# Fitting a Helical Minibinder to a Molybdopterin Synthase Sulfur Carrier

## The surface being covered

The binder covers a mostly greasy patch on one face of the target: exposed strand residues, a neighbouring loop, and the flexible tail that ends in two glycines. The target is the sulfur carrier subunit of molybdopterin synthase, from Actinomycetaceae. The binder is a minibinder of 68 residues, and its second and third helices face the target.

Target sequence: MTRAHVTYFAGAAEAAGTRTETVDVPQSIDAAELRACLAVGKSVHFADLVGVCALIIDGQTISEAERCQLGDNVQIEVLPPFAGG

Starting binder sequence: SNENFRKYVRLLRMLFEQLLSEEERAQYKEEYAILKSLNADDKPTPSHEKILEIVFENFMDFLKEKNQ

Modelled complex:
Amino acid sequence: MTRAHVTYFAGAAEAAGTRTETVDVPQSIDAAELRACLAVGKSVHFADLVGVCALIIDGQTISEAERCQLGDNVQIEVLPPFAGG
Amino acid sequence: SNENFRKYVRLLRMLFEQLLSEEERAQYKEEYAILKSLNADDKPTPSHEKILEIVFENFMDFLKEKNQ
Repeated sequence: MTRAHVTYFAGAAEAAGTRTETVDVPQSIDAAELRACLAVGKSVHFADLVGVCALIIDGQTISEAERCQLGDNVQIEVLPPFAGG
Repeated sequence: SNENFRKYVRLLRMLFEQLLSEEERAQYKEEYAILKSLNADDKPTPSHEKILEIVFENFMDFLKEKNQ
């Protein structure tokens, strides 16, 4: 497990109920597992929304099939879906 | 680079505020909220640069469709 520092933007923050939080996550993780970790203890609305949010890990978006190796105190950003897309 | 980050944040905020109608600003409120949180005067992180890139690409796609 590693400690992730998560920042939520715009509508993702509104749905999460916070702008920032710290979450313990597995060091080896894919996008689906990360979305599940973020959804623990949050609303049904957020759990649905996070499925379509963009996830940025240390400055890079992740693909849904990609497995990531996370460092200590990893920085994660969560962006809401955009209207145009 | 830091200089490009600041220029693009300022450019996108100006375009959002001066080019979009009130309805378009409401439609793209998520992008605007992100731009406001990226504060042009702060040192950008790699995450901030990636976020700006994503927002910029979305706005450019919108502008292309608006001109059609």

The structures and outcomes here are all computed, not measured: likely, but unverified, predictions from a structural model.

At the start, the binder's helix 2 lies along the target's Phe9, Ala10 and the tail from Pro80 to Gly84. Here Ile34 touches Phe9, Pro80 and Phe82, while Glu30 hydrogen-bonds to the backbone of Gly11. Helix 3 sets Ile51 against the target's Phe9, Ile56, Glu77 and Leu79, with Ser47 and Lys50 near the loop at Gly59.

## The Phe9 edge and the Gly59 loop

The first design puts glutamate in place of Ser37 on helix 2 and leucine in place of Lys50 on helix 3. It is a better predicted binder than the start, and both mutations enter the template. Ser37 only touched the target's Phe9; Glu37 keeps that contact, hydrogen-bonds to the backbone of Ala10 and forms a salt bridge with Arg19. Leu50 trades Gly59 and Thr61 for Ile56 and Gln60. The new charge pairing probably contributes, but the two mutations are not separated.

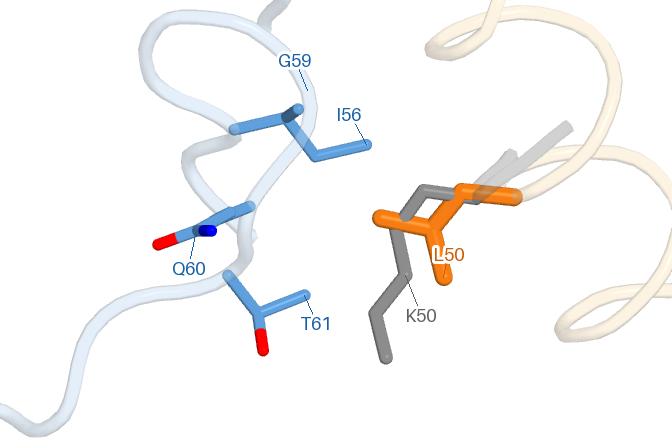
Close-up of leucine (orange) in place of Lys50 (gray), with the target's Ile56, Gly59, Gln60 and Thr61 in blue. Only one of the repeated predictions is pictured each time, with dashes for its possible hydrogen bonds; only those that persist from model to model count as bonds in the text.

The next design has alanine in place of Glu30, isoleucine in place of Leu50 and leucine in place of Ile54. It is a poorer predicted binder, so the template stands. Glu30 had hydrogen-bonded to the backbone of the target's Gly11 and touched Pro80 and Phe82; Ala30 makes only marginal contacts. Ile50 meets Gly59 instead of Ile56 and Gln60, and Leu54 loosens its hold on Phe82. Glu31 and Asn58 gain hydrogen bonds to the backbone of Ala83, evidently without making up the difference. Alanine's short, nonpolar side chain cannot replace what Glu30 did, a likely part of the loss.

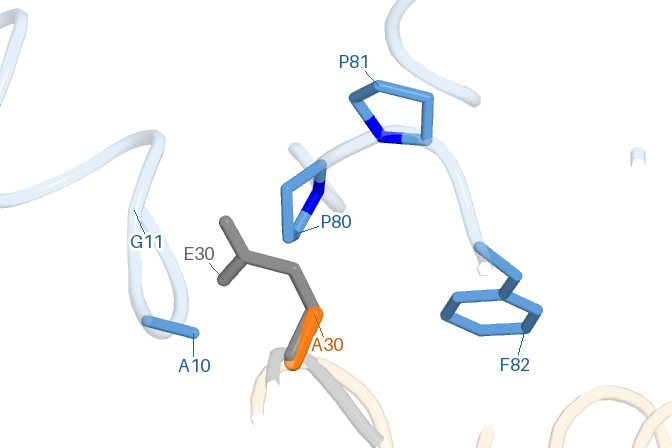
Close-up of alanine in place of Glu30, with the target's Ala10, Gly11, Pro80, Pro81 and Phe82.

## Helix 2 against the tail

Now serine replaces Glu30, proline replaces Ala33, phenylalanine replaces Ile34 and alanine replaces Ser47. This combination is expected to hurt badly, and the template is unchanged. In the template, Ala33 rests on the target's Ala10, Ile34 covers Phe9, Pro80 and Phe82, and Ser47 hydrogen-bonds to Glu77. The model finds no trustworthy placement for the variant, so its new contacts cannot be read. Proline generally disrupts the middle of a helix, which may be one cause among the four mutations.

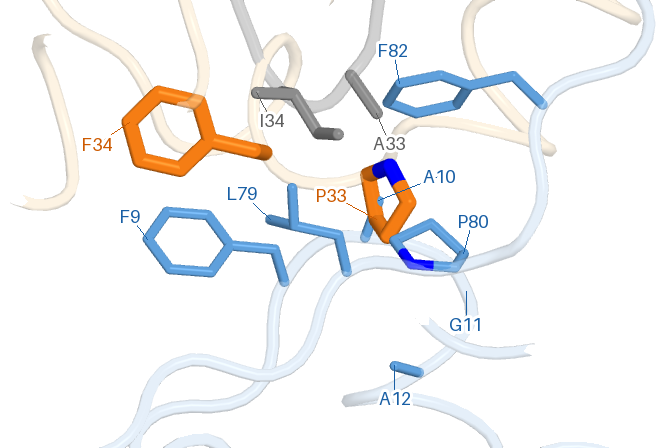
Close-up of phenylalanine in place of Ile34 and proline in place of Ala33, laid onto the earlier design's pose, with the target's Phe9, Ala10, Gly11, Ala12, Leu79, Pro80 and Phe82.

Tyrosine in place of Glu30 comes next, together with valine in place of Ile54. The result is a far poorer predicted binder; the template stays. Glu30 holds the backbone of the target's Gly11 and lies on Pro80 and Phe82, and Ile54 also touches Phe82. With both changed, the predicted docking becomes unreliable. A bulky aromatic ring may fit poorly where a slimmer acid sat, though valine's share is unknown.

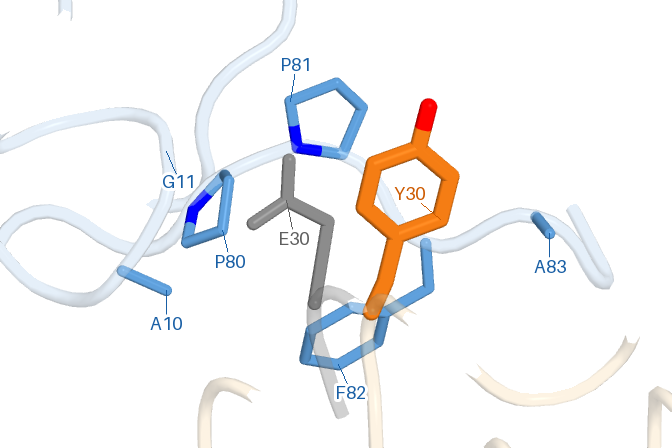
Close-up of tyrosine in place of Glu30, laid onto the earlier design's pose, with the target's Ala10, Gly11, Pro80, Pro81, Phe82 and Ala83.

A single mutation follows: threonine in place of Ile34. It is expected to help, and Thr34 joins the template. Threonine keeps the contacts with the target's Phe9 and Phe82 but gives up Pro80. Elsewhere, Glu31 gains hydrogen bonds to the backbone of Ala83 and Gly84, and Asn58 comes to rest on Gly84. The gain therefore belongs to this mutation, perhaps because a smaller side chain lets its neighbours engage the tail better.

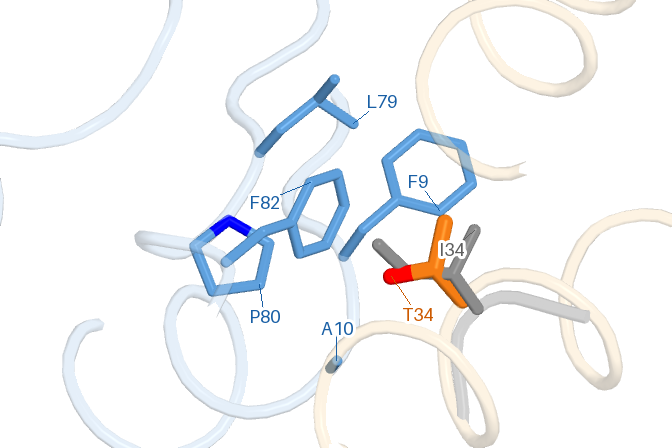
Close-up of threonine in place of Ile34, with the target's Phe9, Ala10, Leu79, Pro80 and Phe82.

## Both helices around the tail and loop

The following design carries valine in place of Glu31, tyrosine in place of Asp41 and tyrosine in place of Ser47. It is a much poorer predicted binder, and nothing is kept. Glu31 had been gripping the tail's backbone and touching the target's Phe82; Ser47 had hydrogen-bonded to Glu77 and the backbone of Gly59. Asp41, in a loop, had no steady contact. No dependable arrangement emerges for the variant. Valine cannot form Glu31's side-chain hydrogen bonds, a plausible contribution to the loss.

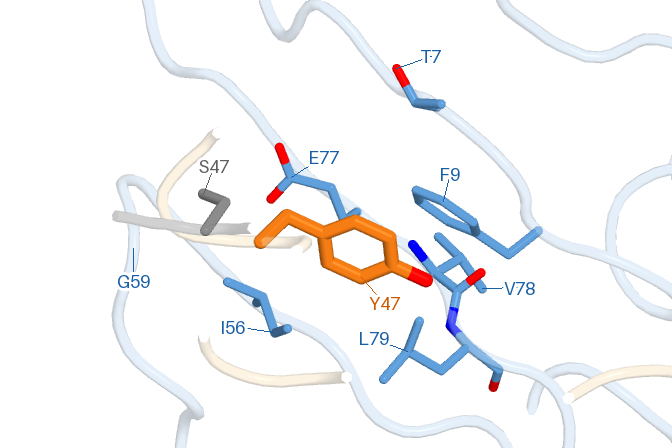
Close-up of tyrosine in place of Ser47, laid onto the earlier design's pose, with the target's Thr7, Phe9, Ile56, Gly59, Glu77, Val78 and Leu79.

Next, arginine replaces Tyr28, valine replaces Glu30, methionine replaces Glu31 and aspartate replaces Asn58. Predicted binding drops sharply, and the template remains. Before the change, Tyr28 touches the target's Ala83, Glu30 and Glu31 hydrogen-bond to the backbone of Gly11 and the tail, and Asn58 lies on Phe82 and Gly84. The model cannot settle where the variant sits. Valine and methionine lack the polar groups that made those hydrogen bonds, which may matter, but the four mutations are not separated.

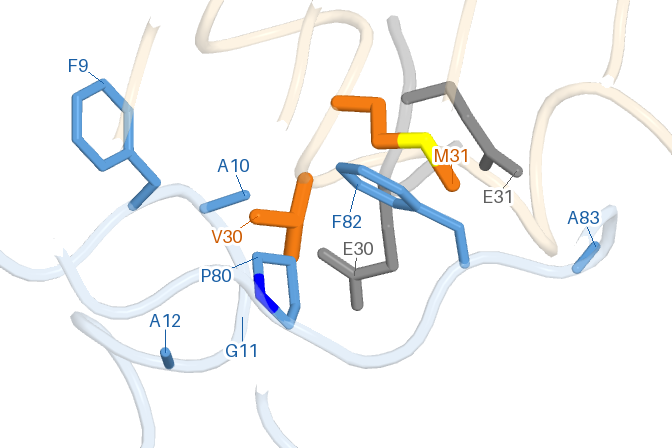
Close-up of valine in place of Glu30 and methionine in place of Glu31, laid onto the earlier design's pose, with the target's Phe9, Ala10, Gly11, Ala12, Pro80, Phe82 and Ala83.

Another design brings tyrosine in place of Glu31, isoleucine in place of Ala33 and methionine in place of Glu37. It too is expected to hurt greatly, leaving the template as it was. These positions had served the tail's backbone, the target's Ala10, and Phe9 with the backbone of Ala10, respectively. The variant's placement is too uncertain to show replacements. Methionine cannot reproduce Glu37's hydrogen bond, one possible reason.

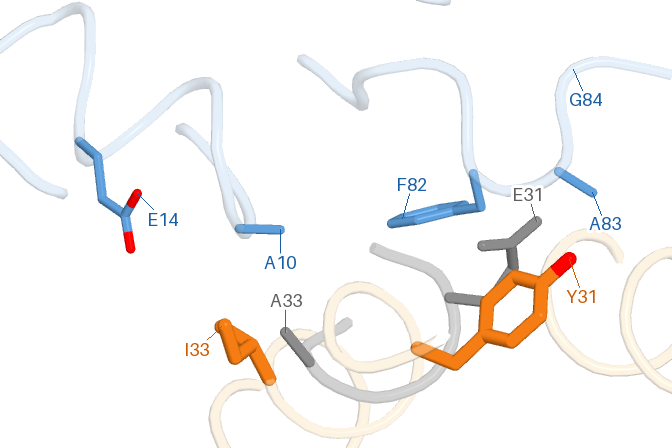
Close-up of tyrosine in place of Glu31 and isoleucine in place of Ala33, with the target's Ala10, Glu14, Phe82, Ala83 and Gly84.

## Gly11 and Ile56, at opposite ends

Leucine now takes the place of Glu30, and arginine the place of Leu50. This is a far poorer predicted binder, and neither mutation is carried forward. Glu30 bonds to the backbone of the target's Gly11, while Leu50 covers Ile56 and Gln60. The variant has no reliable pose. Leucine can offer no side-chain hydrogen bond at Gly11, a likely handicap, but the effect of Arg50 is mixed in.

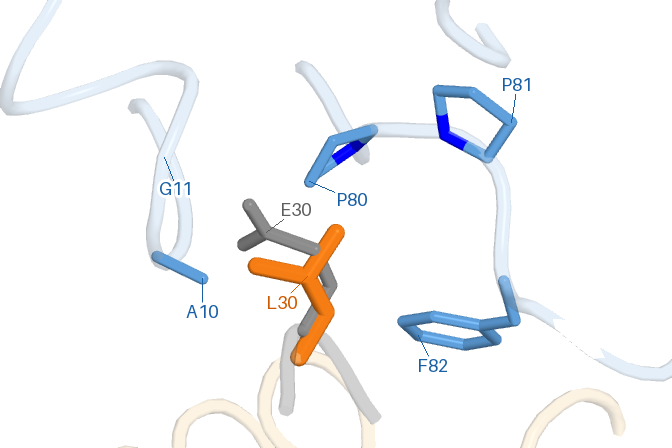
Close-up of leucine in place of Glu30, with the target's Ala10, Gly11, Pro80, Pro81 and Phe82.

Leucine in place of Glu30 returns, this time with alanine in place of Thr34, glycine in place of Ile54 and serine in place of Val55. Again the predicted loss is large, and the template holds. Thr34, Ile54 and Val55 all touch the target's Phe82 in the template. The docked position of the variant is unclear. Trimming these side chains together probably leaves Phe82 less well covered, though Leu30 may do harm as well.

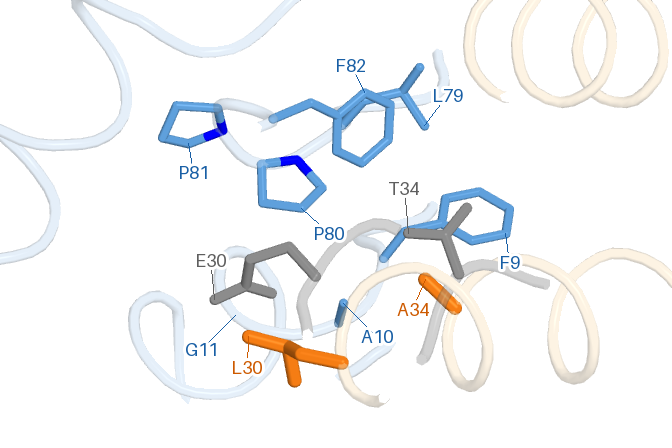
Close-up of leucine in place of Glu30 and alanine in place of Thr34, laid onto the earlier design's pose, with the target's Phe9, Ala10, Gly11, Leu79, Pro80, Pro81 and Phe82.

Histidine in place of Leu50 is tested alone. By itself it makes a far poorer predicted binder, so Leu50 stays. Leucine had covered the target's Ile56 and Gln60; with histidine, no convincing pose is found. The more polar ring probably suits Ile56 less well, although that hardly explains so large a drop.

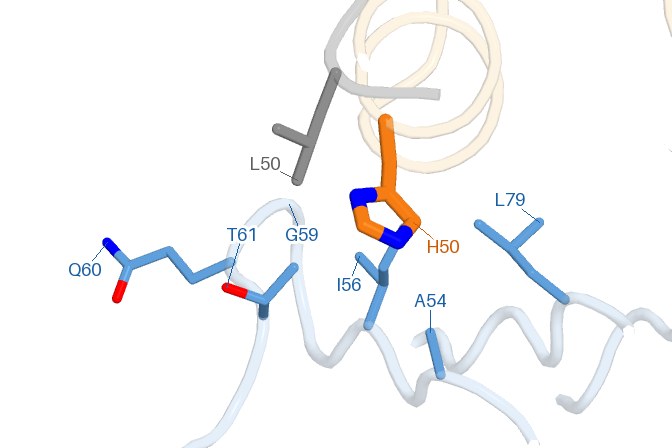
Close-up of histidine in place of Leu50, laid onto the earlier design's pose, with the target's Ala54, Ile56, Gly59, Gln60, Thr61 and Leu79.

## The strand face beneath helix 3

The next design places isoleucine at both Thr34 and Leu50, and methionine in place of Ile51. It is expected to hurt severely; the template does not move. Thr34 touches the target's Phe9 and Phe82, Leu50 touches Ile56 and Gln60, and Ile51 spans Phe9, Ile56, Glu77 and Leu79. The variant cannot be placed with confidence. Methionine's longer, more flexible chain may fill Ile51's place less neatly, but no single mutation can be blamed.

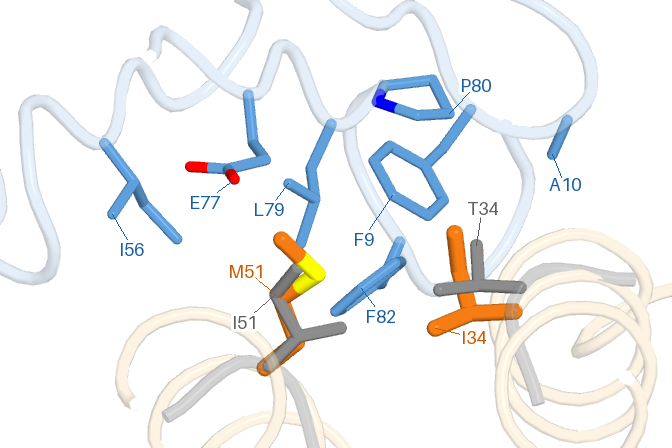
Close-up of methionine in place of Ile51 and isoleucine in place of Thr34, with the target's Phe9, Ala10, Ile56, Glu77, Leu79, Pro80 and Phe82.

Here valine replaces Tyr28, leucine replaces Asp41, leucine replaces Ser47 and alanine replaces Leu50. The design is a far poorer predicted binder, and the template persists. Tyr28 meets the target's Ala83, Ser47 bonds to Glu77 and the backbone of Gly59, and Leu50 covers Ile56 and Gln60; Asp41 has no steady contact. The model gives no firm replacement for these contacts. Alanine is probably too small to cover what Leu50 did, but it is only one change of four.

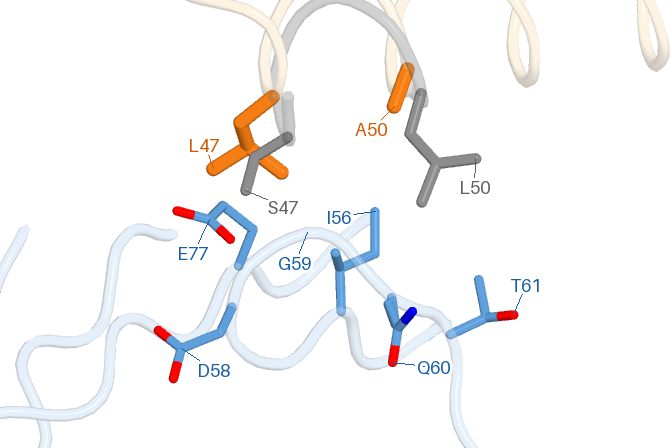
Close-up of leucine in place of Ser47 and alanine in place of Leu50, with the target's Ile56, Asp58, Gly59, Gln60, Thr61 and Glu77.

Aspartate in place of Glu30, threonine in place of Ser47 and leucine in place of Val55 form the next set. Together they make a poorer predicted binder, though this one keeps a readable pose; the template is retained. Asp30 still bonds to the backbone of the target's Gly11 and gains Ala10, but loses Phe82. Thr47 touches Glu77 without Ser47's hydrogen bonds, while Leu55 still meets Phe82. Leu50 also loses Gln60, and Ile51 loses Glu77. The thinner contacts fit the result without identifying a culprit.

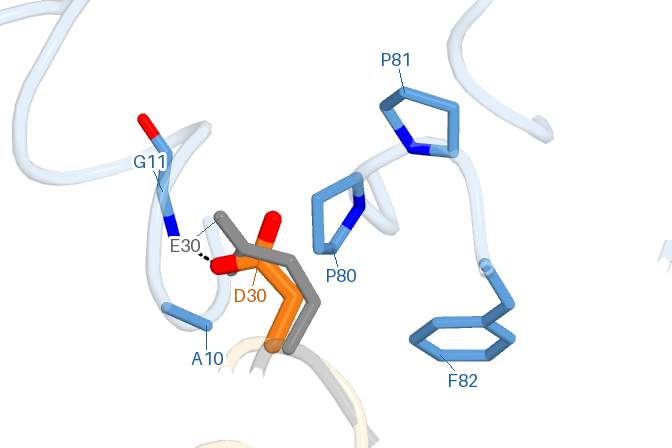
Close-up of aspartate in place of Glu30, with the target's Ala10, Gly11, Pro80, Pro81 and Phe82.

## Glu77 and the Gly11–Glu14 helix

Methionine in place of Gln27, alanine in place of Ser47 and valine in place of Phe59 are tried together. This is a better predicted binder, and all three enter the template. Ala47 still touches the target's Glu77 but gives up Ser47's hydrogen bonds to Glu77 and the backbone of Gly59. Met27 grazes Ala83 much as Gln27 did, and position 59 has no steady contact before or after. These contacts do not explain the gain.

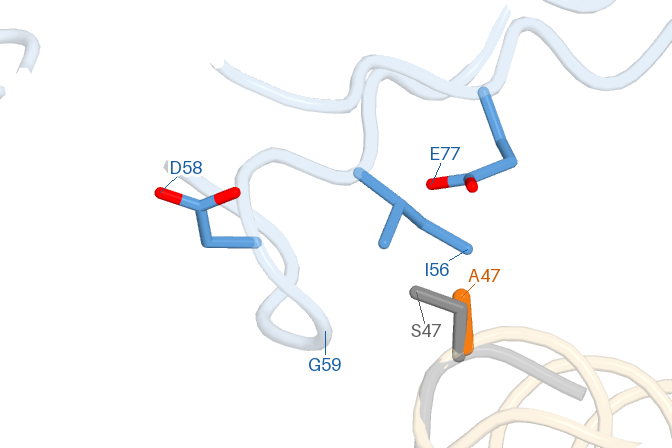
Close-up of alanine in place of Ser47, with the target's Ile56, Asp58, Gly59 and Glu77.

Then come methionine in place of Phe16, asparagine in place of Glu30, aspartate in place of Ala33 and lysine in place of Phe56. The set is expected to help and becomes part of the template. Asn30 keeps the hydrogen bond to the backbone of the target's Gly11, adds one to that of Pro81, and touches Ala10 as well as Pro80 and Phe82. Asp33 still meets Ala10 but lies near the like-charged Glu14, a probable cost. Lys29, itself unchanged, now forms a salt bridge with Glu14. Positions 16 and 56 make no steady contact. Asparagine's polar amide seems well suited to the exposed backbone here, but its share is not isolated.

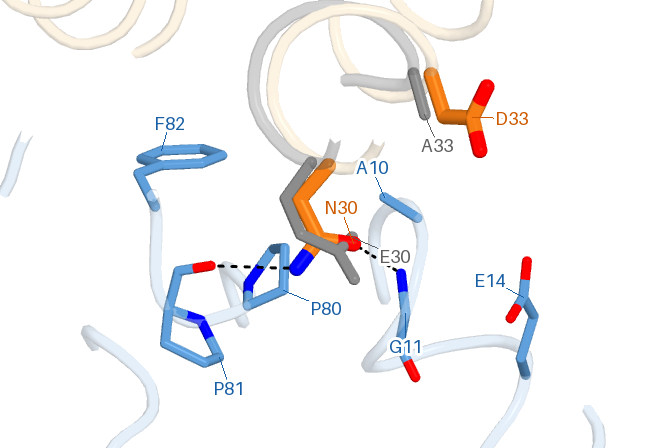
Close-up of asparagine in place of Glu30 and aspartate in place of Ala33, with the target's Ala10, Gly11, Glu14, Pro80, Pro81 and Phe82.

Glutamine in place of Glu37, methionine in place of Leu38 and phenylalanine in place of Ile51 make up another design. It is a far poorer predicted binder, and the template is kept. Glu37 had paired with the target's Arg19 and bonded to the backbone of Ala10; Leu38 only grazed Phe9; Ile51 lay across the strand face. The variant's pose is not dependable. Glutamine has no charge with which to keep the salt bridge, a likely weakness, while the bulkier Phe51 may add to the trouble.

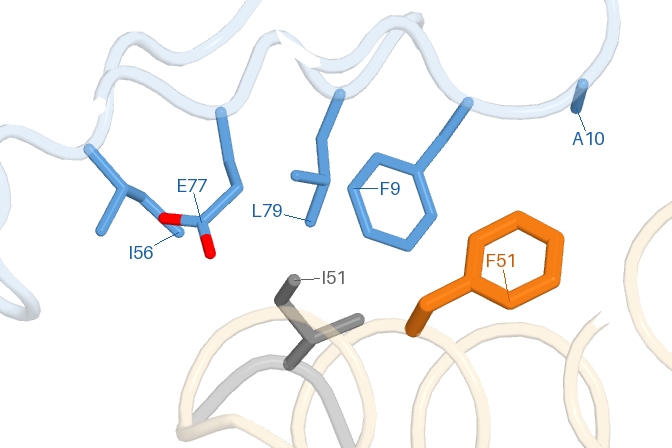
Close-up of phenylalanine in place of Ile51, with the target's Phe9, Ala10, Ile56, Glu77 and Leu79.

## The complex as a whole

The best design overall is the template that took in Asn30 and Asp33. It is a far better predicted binder than the start, and its predicted interface is confident.

Final binder sequence: SNENFRKYVRLLRMLMEQLLSEEERAMYKNEYDTLKELNADDKPTPAHELILEIVKENVMDFLKEKNQ

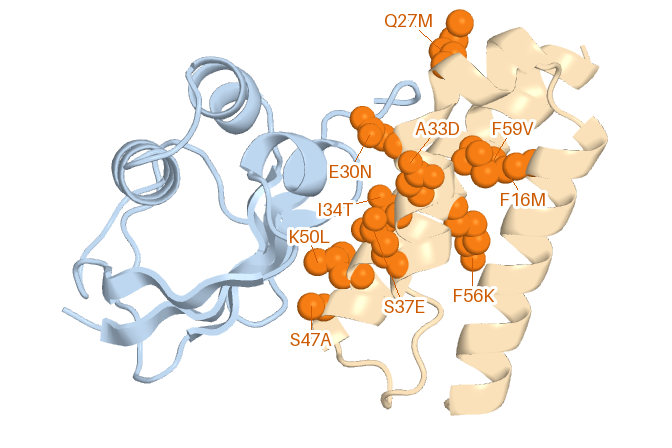
The whole final complex, with the target in pale blue, the binder in pale orange, and the side chains that differ from the start as orange spheres.

## What this target wants from a binder

The predictions favor a helix 2 that is polar where it meets backbone. Position 30 wants a side chain that can bond to Gly11's backbone while touching the tail: asparagine sits in the best design, and every set with alanine, serine, tyrosine, valine, leucine or aspartate there does worse. Glutamate at 31 serves the tail's backbone, and glutamate at 37 serves Arg19 and Ala10; sets that replace either one lose heavily. At 34, threonine is favored over isoleucine, the clearest lesson on this helix because it was tested alone.

Helix 3 supplies the greasy contacts. Leucine is favored at 50, against Ile56 and Gln60, and histidine there is harmful by itself. Isoleucine at 51 and 54 and valine at 55 cover the strand face and Phe82; no set altering them improves the prediction. At 47, small alanine is acceptable beside Glu77, whereas the sets with tyrosine or leucine fare much worse.

Avoid proline within helix 2, and avoid swapping its bonding acids for greasy residues. Most of these warnings come from mutations made together, so they are leads to test one at a time, not settled rules.